# Designing a minibinder against a CBM2 domain-containing protein

The target, a CBM2 domain-containing protein from Actinomycetes: MSLNSWNGGFVATVTVTAGSSGTNGWTVSMTLPSGATITNTWNAQASGTSGAVRFTNVSYNGRIAAGQSTQFGFQGTGSATGMTPSCTAS

The starting design, an 88-residue minibinder: SNQENNARLFAAIKQFMASIRQLEQFARTSGDIGELLKQVRNMFQAIRNFERMLSPEQQRLFRRDIRRLFRMLRRLERRLRRMKAAAQ

The two are predicted to dock like this:
């Protein structure tokens, strides 16, 4: 994950890398720190804006060949320091 | 410091640019034009919100870079709309 945070806001990009079996859909889970709120998400669908959030693929980026990657991003307000993604593939 | 803050803001602009370039690649290979247009609209909103977070001085400093991001998105949007019209 690449996180860039400044006074009052942040932009994050997340790289989803397929394992040896590839993926046919993916979910990335993370918990946002208190005070951080997502305002925009692209190349993924977000389950919410704060706290425990799940990001799922969109129609064109869920299938990833083994060892290859896709990327999604989100933007928000507050401080996002300390976010750690957890990835689940189907 | 102002120099550290400006470096972070420029890095965010580069993240937006990379994301737009990725959308351009998906537009060349994906048949789901509707979903691509939705993601382009999401990017427009994200960049606009980013711009609103800036002070007037920061807006002036990054004005050319932000205009480039919007130009890239608008060009991509026009291409996608033409592809959608041609697919009807």
């Amino acid at each position: 994950m690449s996180l860039n945070s400044w006074n009052g806001g942040f932009v994050a990009t997340v790289t989803v890398t397929a394992g040896s079996s590839g993926t046919n859909g993916w979910t990335v889970s993370m918990t946002l720190p208190s005070g951080a709120t997502i305002t925009n998400t692209w190349n993924a669908q977000a389950s919410g804006t704060s706290g425990a959030v799940r990001f799922t693929n969109v129609s064109y980026n869920g299938r990833i060949a083994a060892g290859q990657s896709t990327q999604f991003g989100f933007q928000g307000t507050g401080s996002a320091t300390g976010m750690t993604p957890s990835c689940t593939a189907s | 410091s102002n120099q550290e803050n400006n470096a972070r803001l420029f890095a965010a602009i580069k993240q937006f640019m990379a994301s737009i370039r990725q959308l351009e690649q998906f537009a060349r290979t994906s048949g789901d034009i509707g979903e691509l247009l939705k993601q382009v609209r999401n990017m427009f909103q994200a960049i606009r919100n980013f711009e609103r977070m800036l002070s007037p001085e920061q807006q002036r400093l990054f004005r050319r870079d932000i205009r480039r991001l919007f130009r890239m998105l608008r060009r991509l949007e026009r291409r996608l709309r033409r592809m959608k019209a041609a697919a009807q």

The site is a stretch of the target's strands and loops bearing the aromatic residues W6, W42 and Y60, among polar ones such as N40, S59 and Q75. The binder meets it with helices 1 and 2 and the loop between them. All structures and binding effects here come from computation, not experiment.

Each candidate mutates the incumbent, the best design so far, and is compared with it. Mutations always refer to the binder.

## The surface around target W42 and W6

What does Q22Y+A46H do? Binder Q22, in helix 1, rests against target Q71. Binder A46, in helix 2, lies against target N40 and W42, and its backbone hydrogen-bonds to target Q75.

Predicted binding is much weaker, so the starting design stays. Y22 contacts target T70 and Q71, while H46 adds hydrogen bonds to target N40 and the T41 backbone. However, binder N42 loses its own bond to that backbone, and binder E35 leaves target V58. The larger rings may displace their neighbours, though this pair cannot show which mutation is responsible.

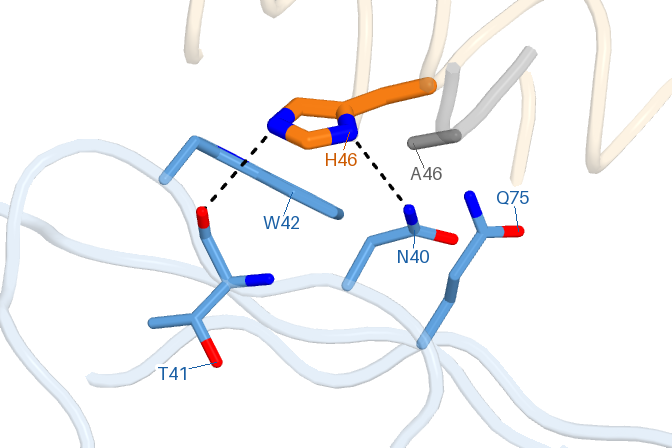
A46H, with the old side chain in gray, the new one in orange, and target N40, T41, W42 and Q75 in blue. The close-ups each come from a single predicted structure, whose polar contacts are dashed; the text follows the consensus of the predictions, so the two can differ.

How does F16M fare, given that this helix 1 phenylalanine touches target V11 and W42?

The modelled interaction is about the same, and F16 is retained. Methionine keeps the W42 contact but loses V11. A flexible hydrophobic chain apparently serves about as well as a ring here.

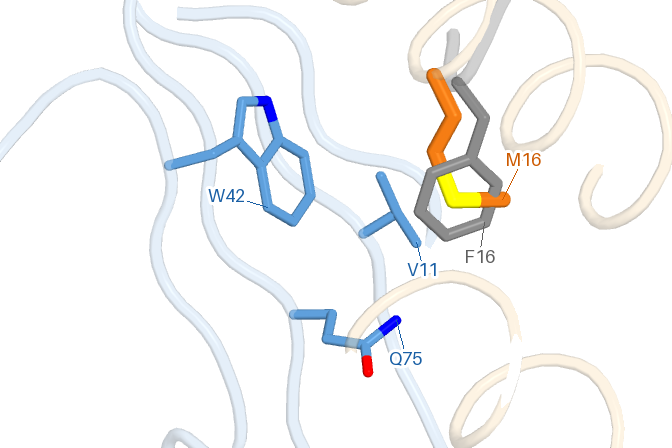
F16M beside target V11, W42 and Q75.

What follows from N5D, where the helix 1 asparagine only grazes target W6 and N7?

This mutation is predicted to improve binding, and the candidate becomes the incumbent. D5 grazes the same residues, so the contacts offer no explanation. One possibility is that a negative charge near the start of a helix stabilizes it.

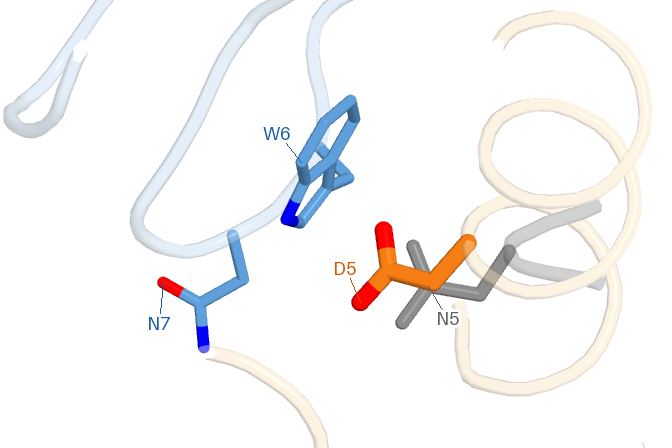
N5D near target W6 and N7.

What happens with Q15P? In helix 1 of the incumbent, Q15 hydrogen-bonds to the side chains of target S2, N4 and T13 and to the S2 backbone. It also lies against target V11 and T13.

The modelled interaction gets weaker, and the mutation is dropped. Proline keeps only the V11 contact, and binder R8 loses a hydrogen bond to the target S5 backbone. The missing amide is a likely cause, and proline may also distort the helix.

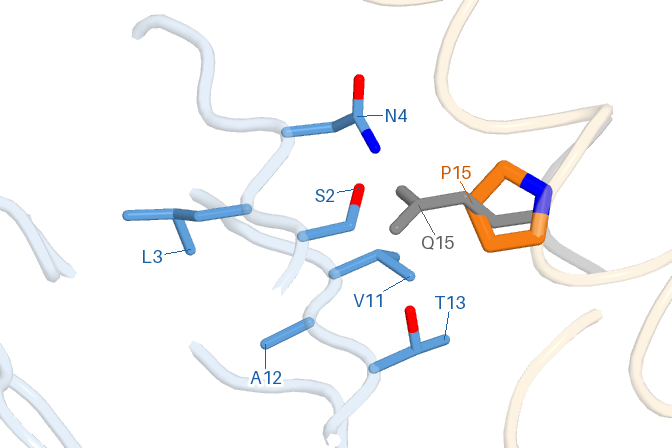
Q15P among target S2, N4, V11 and T13.

How does A46Y turn out, with tyrosine replacing the alanine that meets target N40, W42 and Q75?

Predicted binding is far weaker, and A46 stays. The complex cannot be modelled reliably, so no new contacts can be described. Plausibly, a tyrosine ring does not fit where helix 2 runs so close to the target.

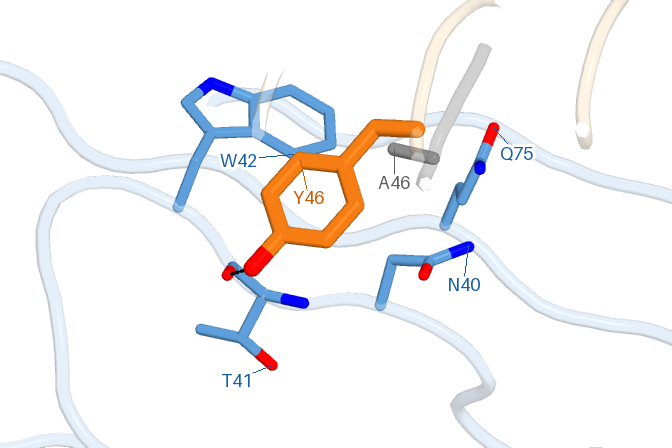
A46Y with target N40, T41, W42 and Q75.

What is the effect of M43I, at a helix 2 methionine resting on target W42?

Predicted binding hardly changes, so the incumbent keeps M43. Isoleucine still touches W42. Binder L23, N42 and A46 gain contacts with target Y60, W42 and Q75 respectively, while binder R8 loses its bond to the target S5 backbone. Either hydrophobic side chain seems adequate against the tryptophan.

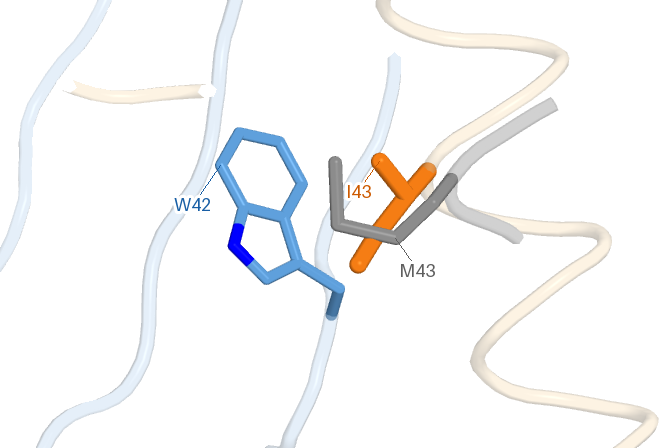
M43I next to target W42.

What about L9Q, which puts an amide in place of the helix 1 leucine lying against target W6?

The modelled interaction gets stronger, and the new incumbent carries N5D+L9Q. Glutamine also lies against W6, so the contacts leave the gain unexplained. Its methylene groups may cover the ring while its polar tip suits the surrounding water.

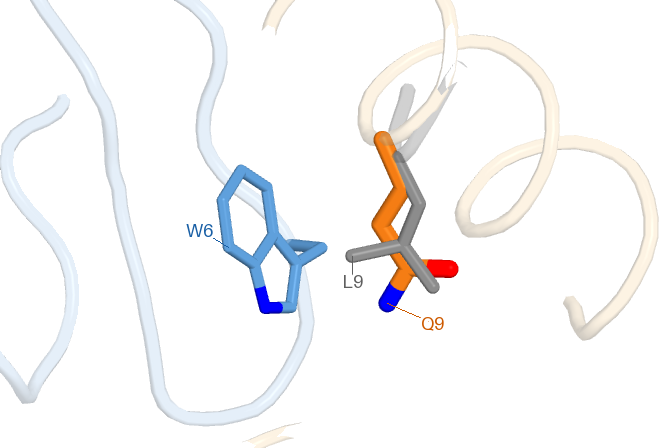
L9Q next to target W6.

How does Q15L compare, with leucine replacing the glutamine that hydrogen-bonds to target S2, N4 and T13?

It is predicted to impair binding and is not kept. Leucine touches target V11, A12 and T13 but cannot form side-chain hydrogen bonds. Since leucine favors helices, the loss seen with both it and proline points to the amide's bonds, beyond any effect on helix shape.

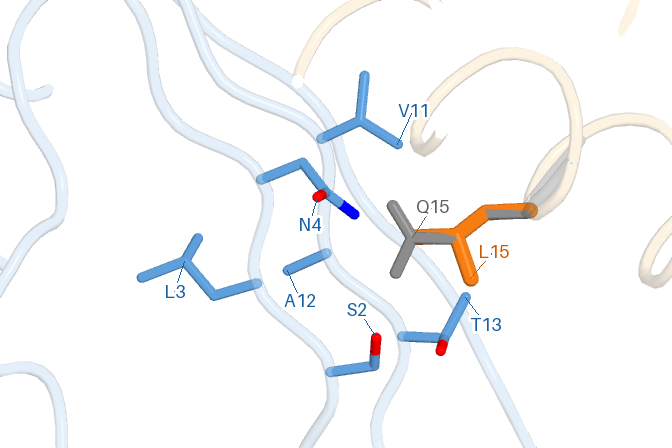
Q15L among target S2, N4, V11, A12 and T13.

## The target's S59–N61 loop and the middle of the site

What does Q9A+F26A do? Both positions are in helix 1, where Q9 touches target W6 and F26 lies against target Y60 and N61.

Predicted binding is much weaker, and neither mutation is kept. A9 has no lasting target contact, and A26 reaches only Y60. Binder D5, Q15 and S19 also lose their packing against target W6, V11 and W42 respectively. New contacts elsewhere, including a hydrogen bond from binder Q22 to the target Q71 backbone, do not compensate. Less coverage of the target's aromatic rings is a likely cause, but the two effects cannot be separated.

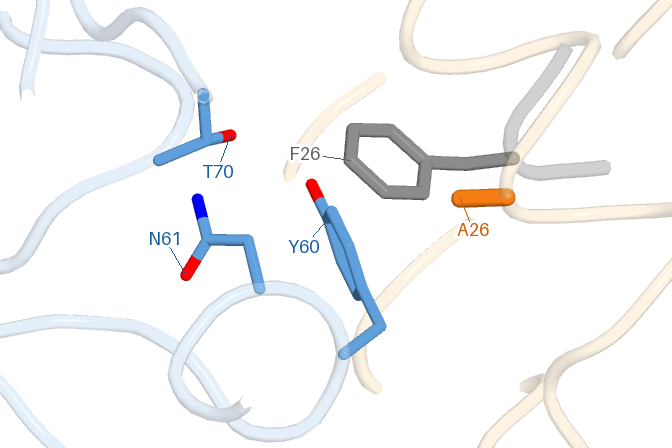
F26A near target Y60, N61 and T70.

What happens when A46G removes the methyl group that sits against target N40, W42 and Q75?

The modelled interaction gets weaker, so alanine remains. Glycine keeps the backbone hydrogen bond to Q75 but loses the packing. The backbone of binder N42 gains a bond to target N40, while binder N49 loses its bond there. The methyl probably fills a small space, and glycine may also loosen the helix.

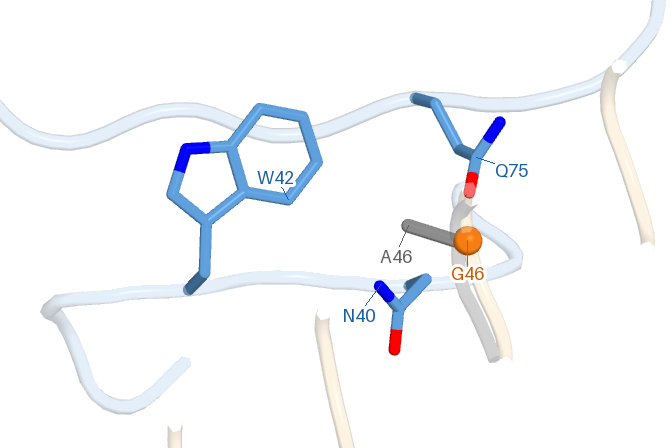
A46G with target N40, W42 and Q75.

How does D32T fare, given that this aspartate, in the loop between helices 1 and 2, hydrogen-bonds to target S59?

The mutation is predicted to impair binding, and D32 stays. Threonine only brushes target S59 and Y60, and the hydrogen bond is gone. Its hydroxyl probably cannot match the reach and geometry of the carboxylate.

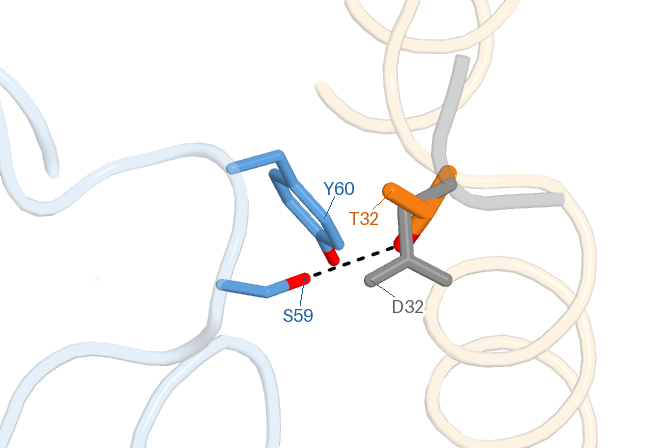
D32T near target S59 and Y60.

What comes of A46E, which places a charged side chain where alanine touches target N40, W42 and Q75?

Predicted binding is far weaker, leaving the incumbent unchanged. E46 keeps those contacts and adds hydrogen bonds to the side chain and backbone of Q75, which binder F50 and M53 now reach too. Yet binder Q15 loses its packing against target V11 and T13. Glutamate may shift the binder or bury a charge at a cost the new bonds cannot repay. Together with the other variants at 46, this suggests a space sized for a methyl group.

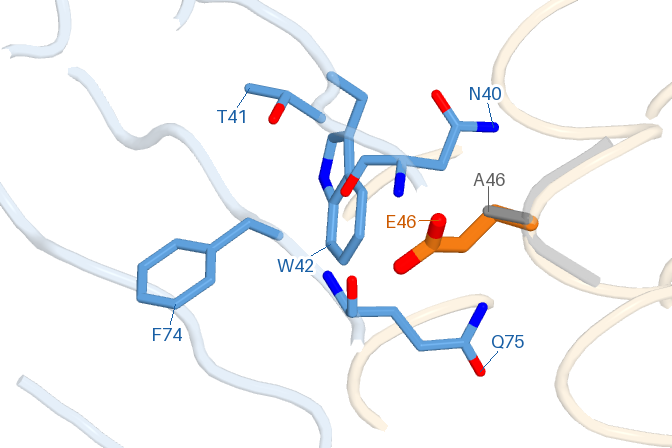
A46E among target N40, T41, W42, F74 and Q75.

## The target's tryptophans and their neighbours

What is the result of D5V+M43E? In the incumbent, binder D5 rests against target W6 and binder M43 against target W42.

The modelled interaction gets much weaker, and the pair is discarded. V5 scarcely reaches W6, while E43 touches W42 and hydrogen-bonds to it. Binder Q15 loses its bond to the target S2 side chain and its packing with T13, and binder S19 no longer lies against W42. Placing a charge against W42 could be costly, as could losing D5, but neither is isolated here.

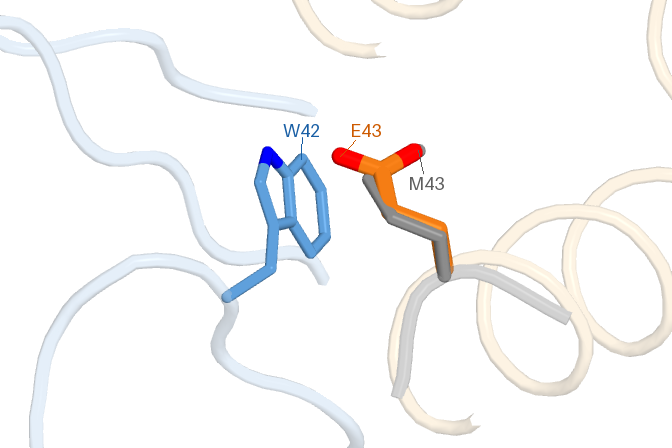
M43E next to target W42.

How does D5W turn out, with an indole replacing the aspartate beside target W6?

Predicted binding is weaker, so D5 is retained. W5 lies against target W6 and N7, and these contacts do not account for the decline. Aspartate outperforms both asparagine and tryptophan, which suggests that its charge matters more than added surface.

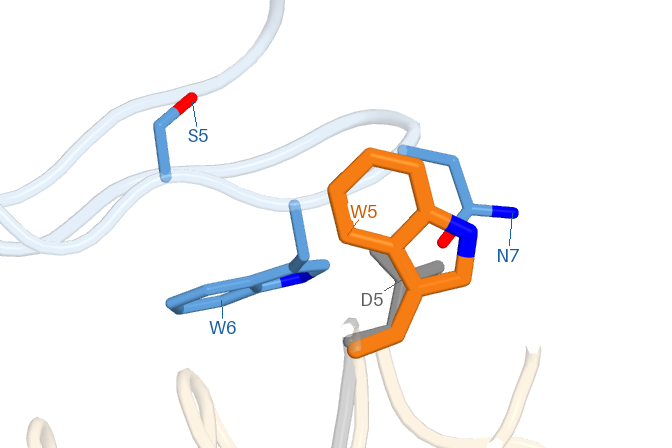
D5W near target S5, W6 and N7.

What does F50V+E57S do? Binder F50, in helix 2, touches target W6, whereas binder E57, in helix 3, has no persistent target contact.

The pair is predicted to improve binding and joins N5D+L9Q in the incumbent. V50 still touches W6, and S57 stays clear of the target. Binder M53 gains contacts with target W6 and G9, binder N49 switches its hydrogen bond from target N40 to Q75, and the binder A46 backbone loses its bond to Q75. The smaller valine may let helix 2 settle differently, but neither mutation can be credited alone.

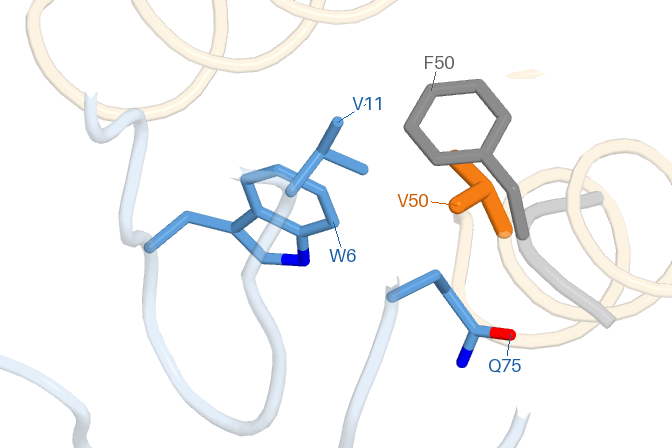
F50V with target W6, V11 and Q75.

What follows from Q39L? This helix 2 glutamine hydrogen-bonds to the target N43 backbone and lies against target Y60.

Predicted binding is much weaker, and Q39 stays. No dependable binding arrangement emerges, so the new contacts are unknown. Leucine cannot replace the amide's hydrogen bond, which may help hold helix 2 in position.

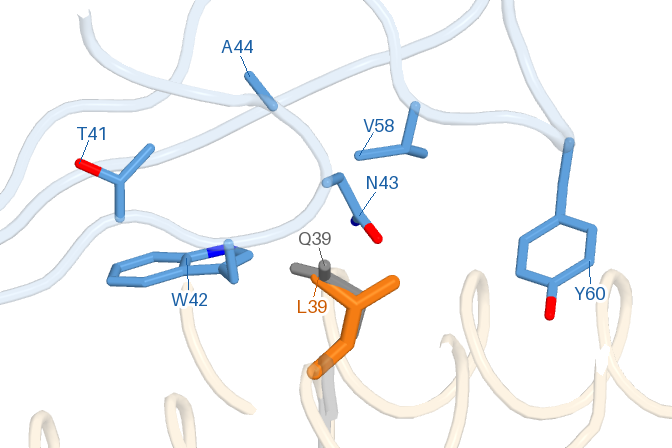
Q39L among target W42, N43, V58 and Y60.

How does A7R+Q45S compare? Binder A7, in helix 1, makes no stable target contact, and binder Q45, in helix 2, only skims target N40.

The modelled interaction is essentially unchanged, and the incumbent stands. R7 does not engage the target, and S45 merely brushes target N40 and Q75. Both positions seem too peripheral for these mutations to matter much.

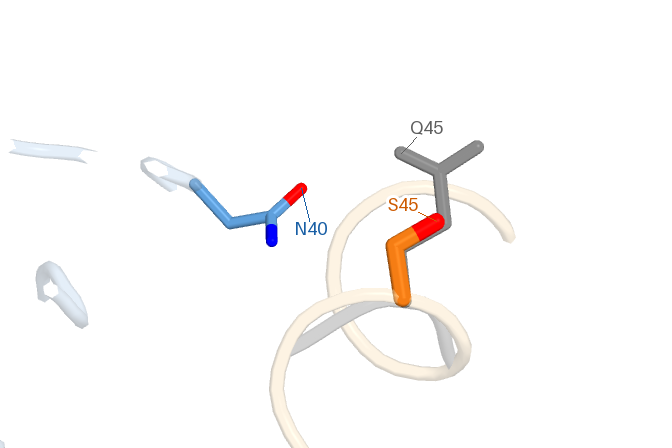
Q45S near target N40.

## The whole interface

The best design carries N5D+L9Q+F50V+E57S. Its predicted binding is much stronger than that of the starting design, and its interface is modelled with confidence.

Its sequence: SNQEDNARQFAAIKQFMASIRQLEQFARTSGDIGELLKQVRNMFQAIRNVERMLSPSQQRLFRRDIRRLFRMLRRLERRLRRMKAAAQ

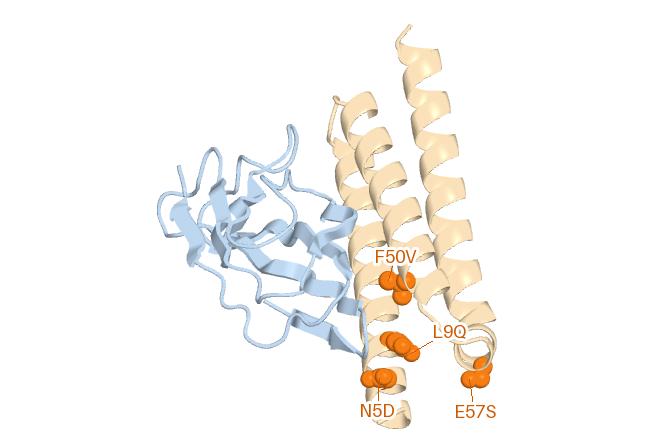
The final complex, with the target in pale blue, the binder in pale orange, and side chains that differ from the start as orange spheres.

The predictions favor a binder that covers the target's aromatic rings. Target W6 is met by binder D5, Q9, A12, V50 and M53, with aspartate preferred at 5 and glutamine at 9. Valine at 50 is supported only together with S57. Target W42 suits hydrophobic partners, phenylalanine or methionine at binder 16 and methionine or isoleucine at 43, alongside a hydrogen bond from binder S19. Target Y60 is surrounded by binder F26, S30, E35, L36 and Q39.

Around those rings, the predictions favor specific polar side chains: binder Q15 for target S2, N4 and T13, binder D32 for target S59, and binder Q39 for the target N43 backbone. Binder position 46, facing target N40, W42 and Q75, does best with alanine.

They disfavor glycine or larger side chains at 46, leucine at 15 or 39, proline at 15, threonine at 32 and tryptophan at 5. The pairs Q9A+F26A and D5V+M43E are also best avoided. Extra contacts alone are a poor guide on this surface, where a mutation can add hydrogen bonds and still weaken predicted binding.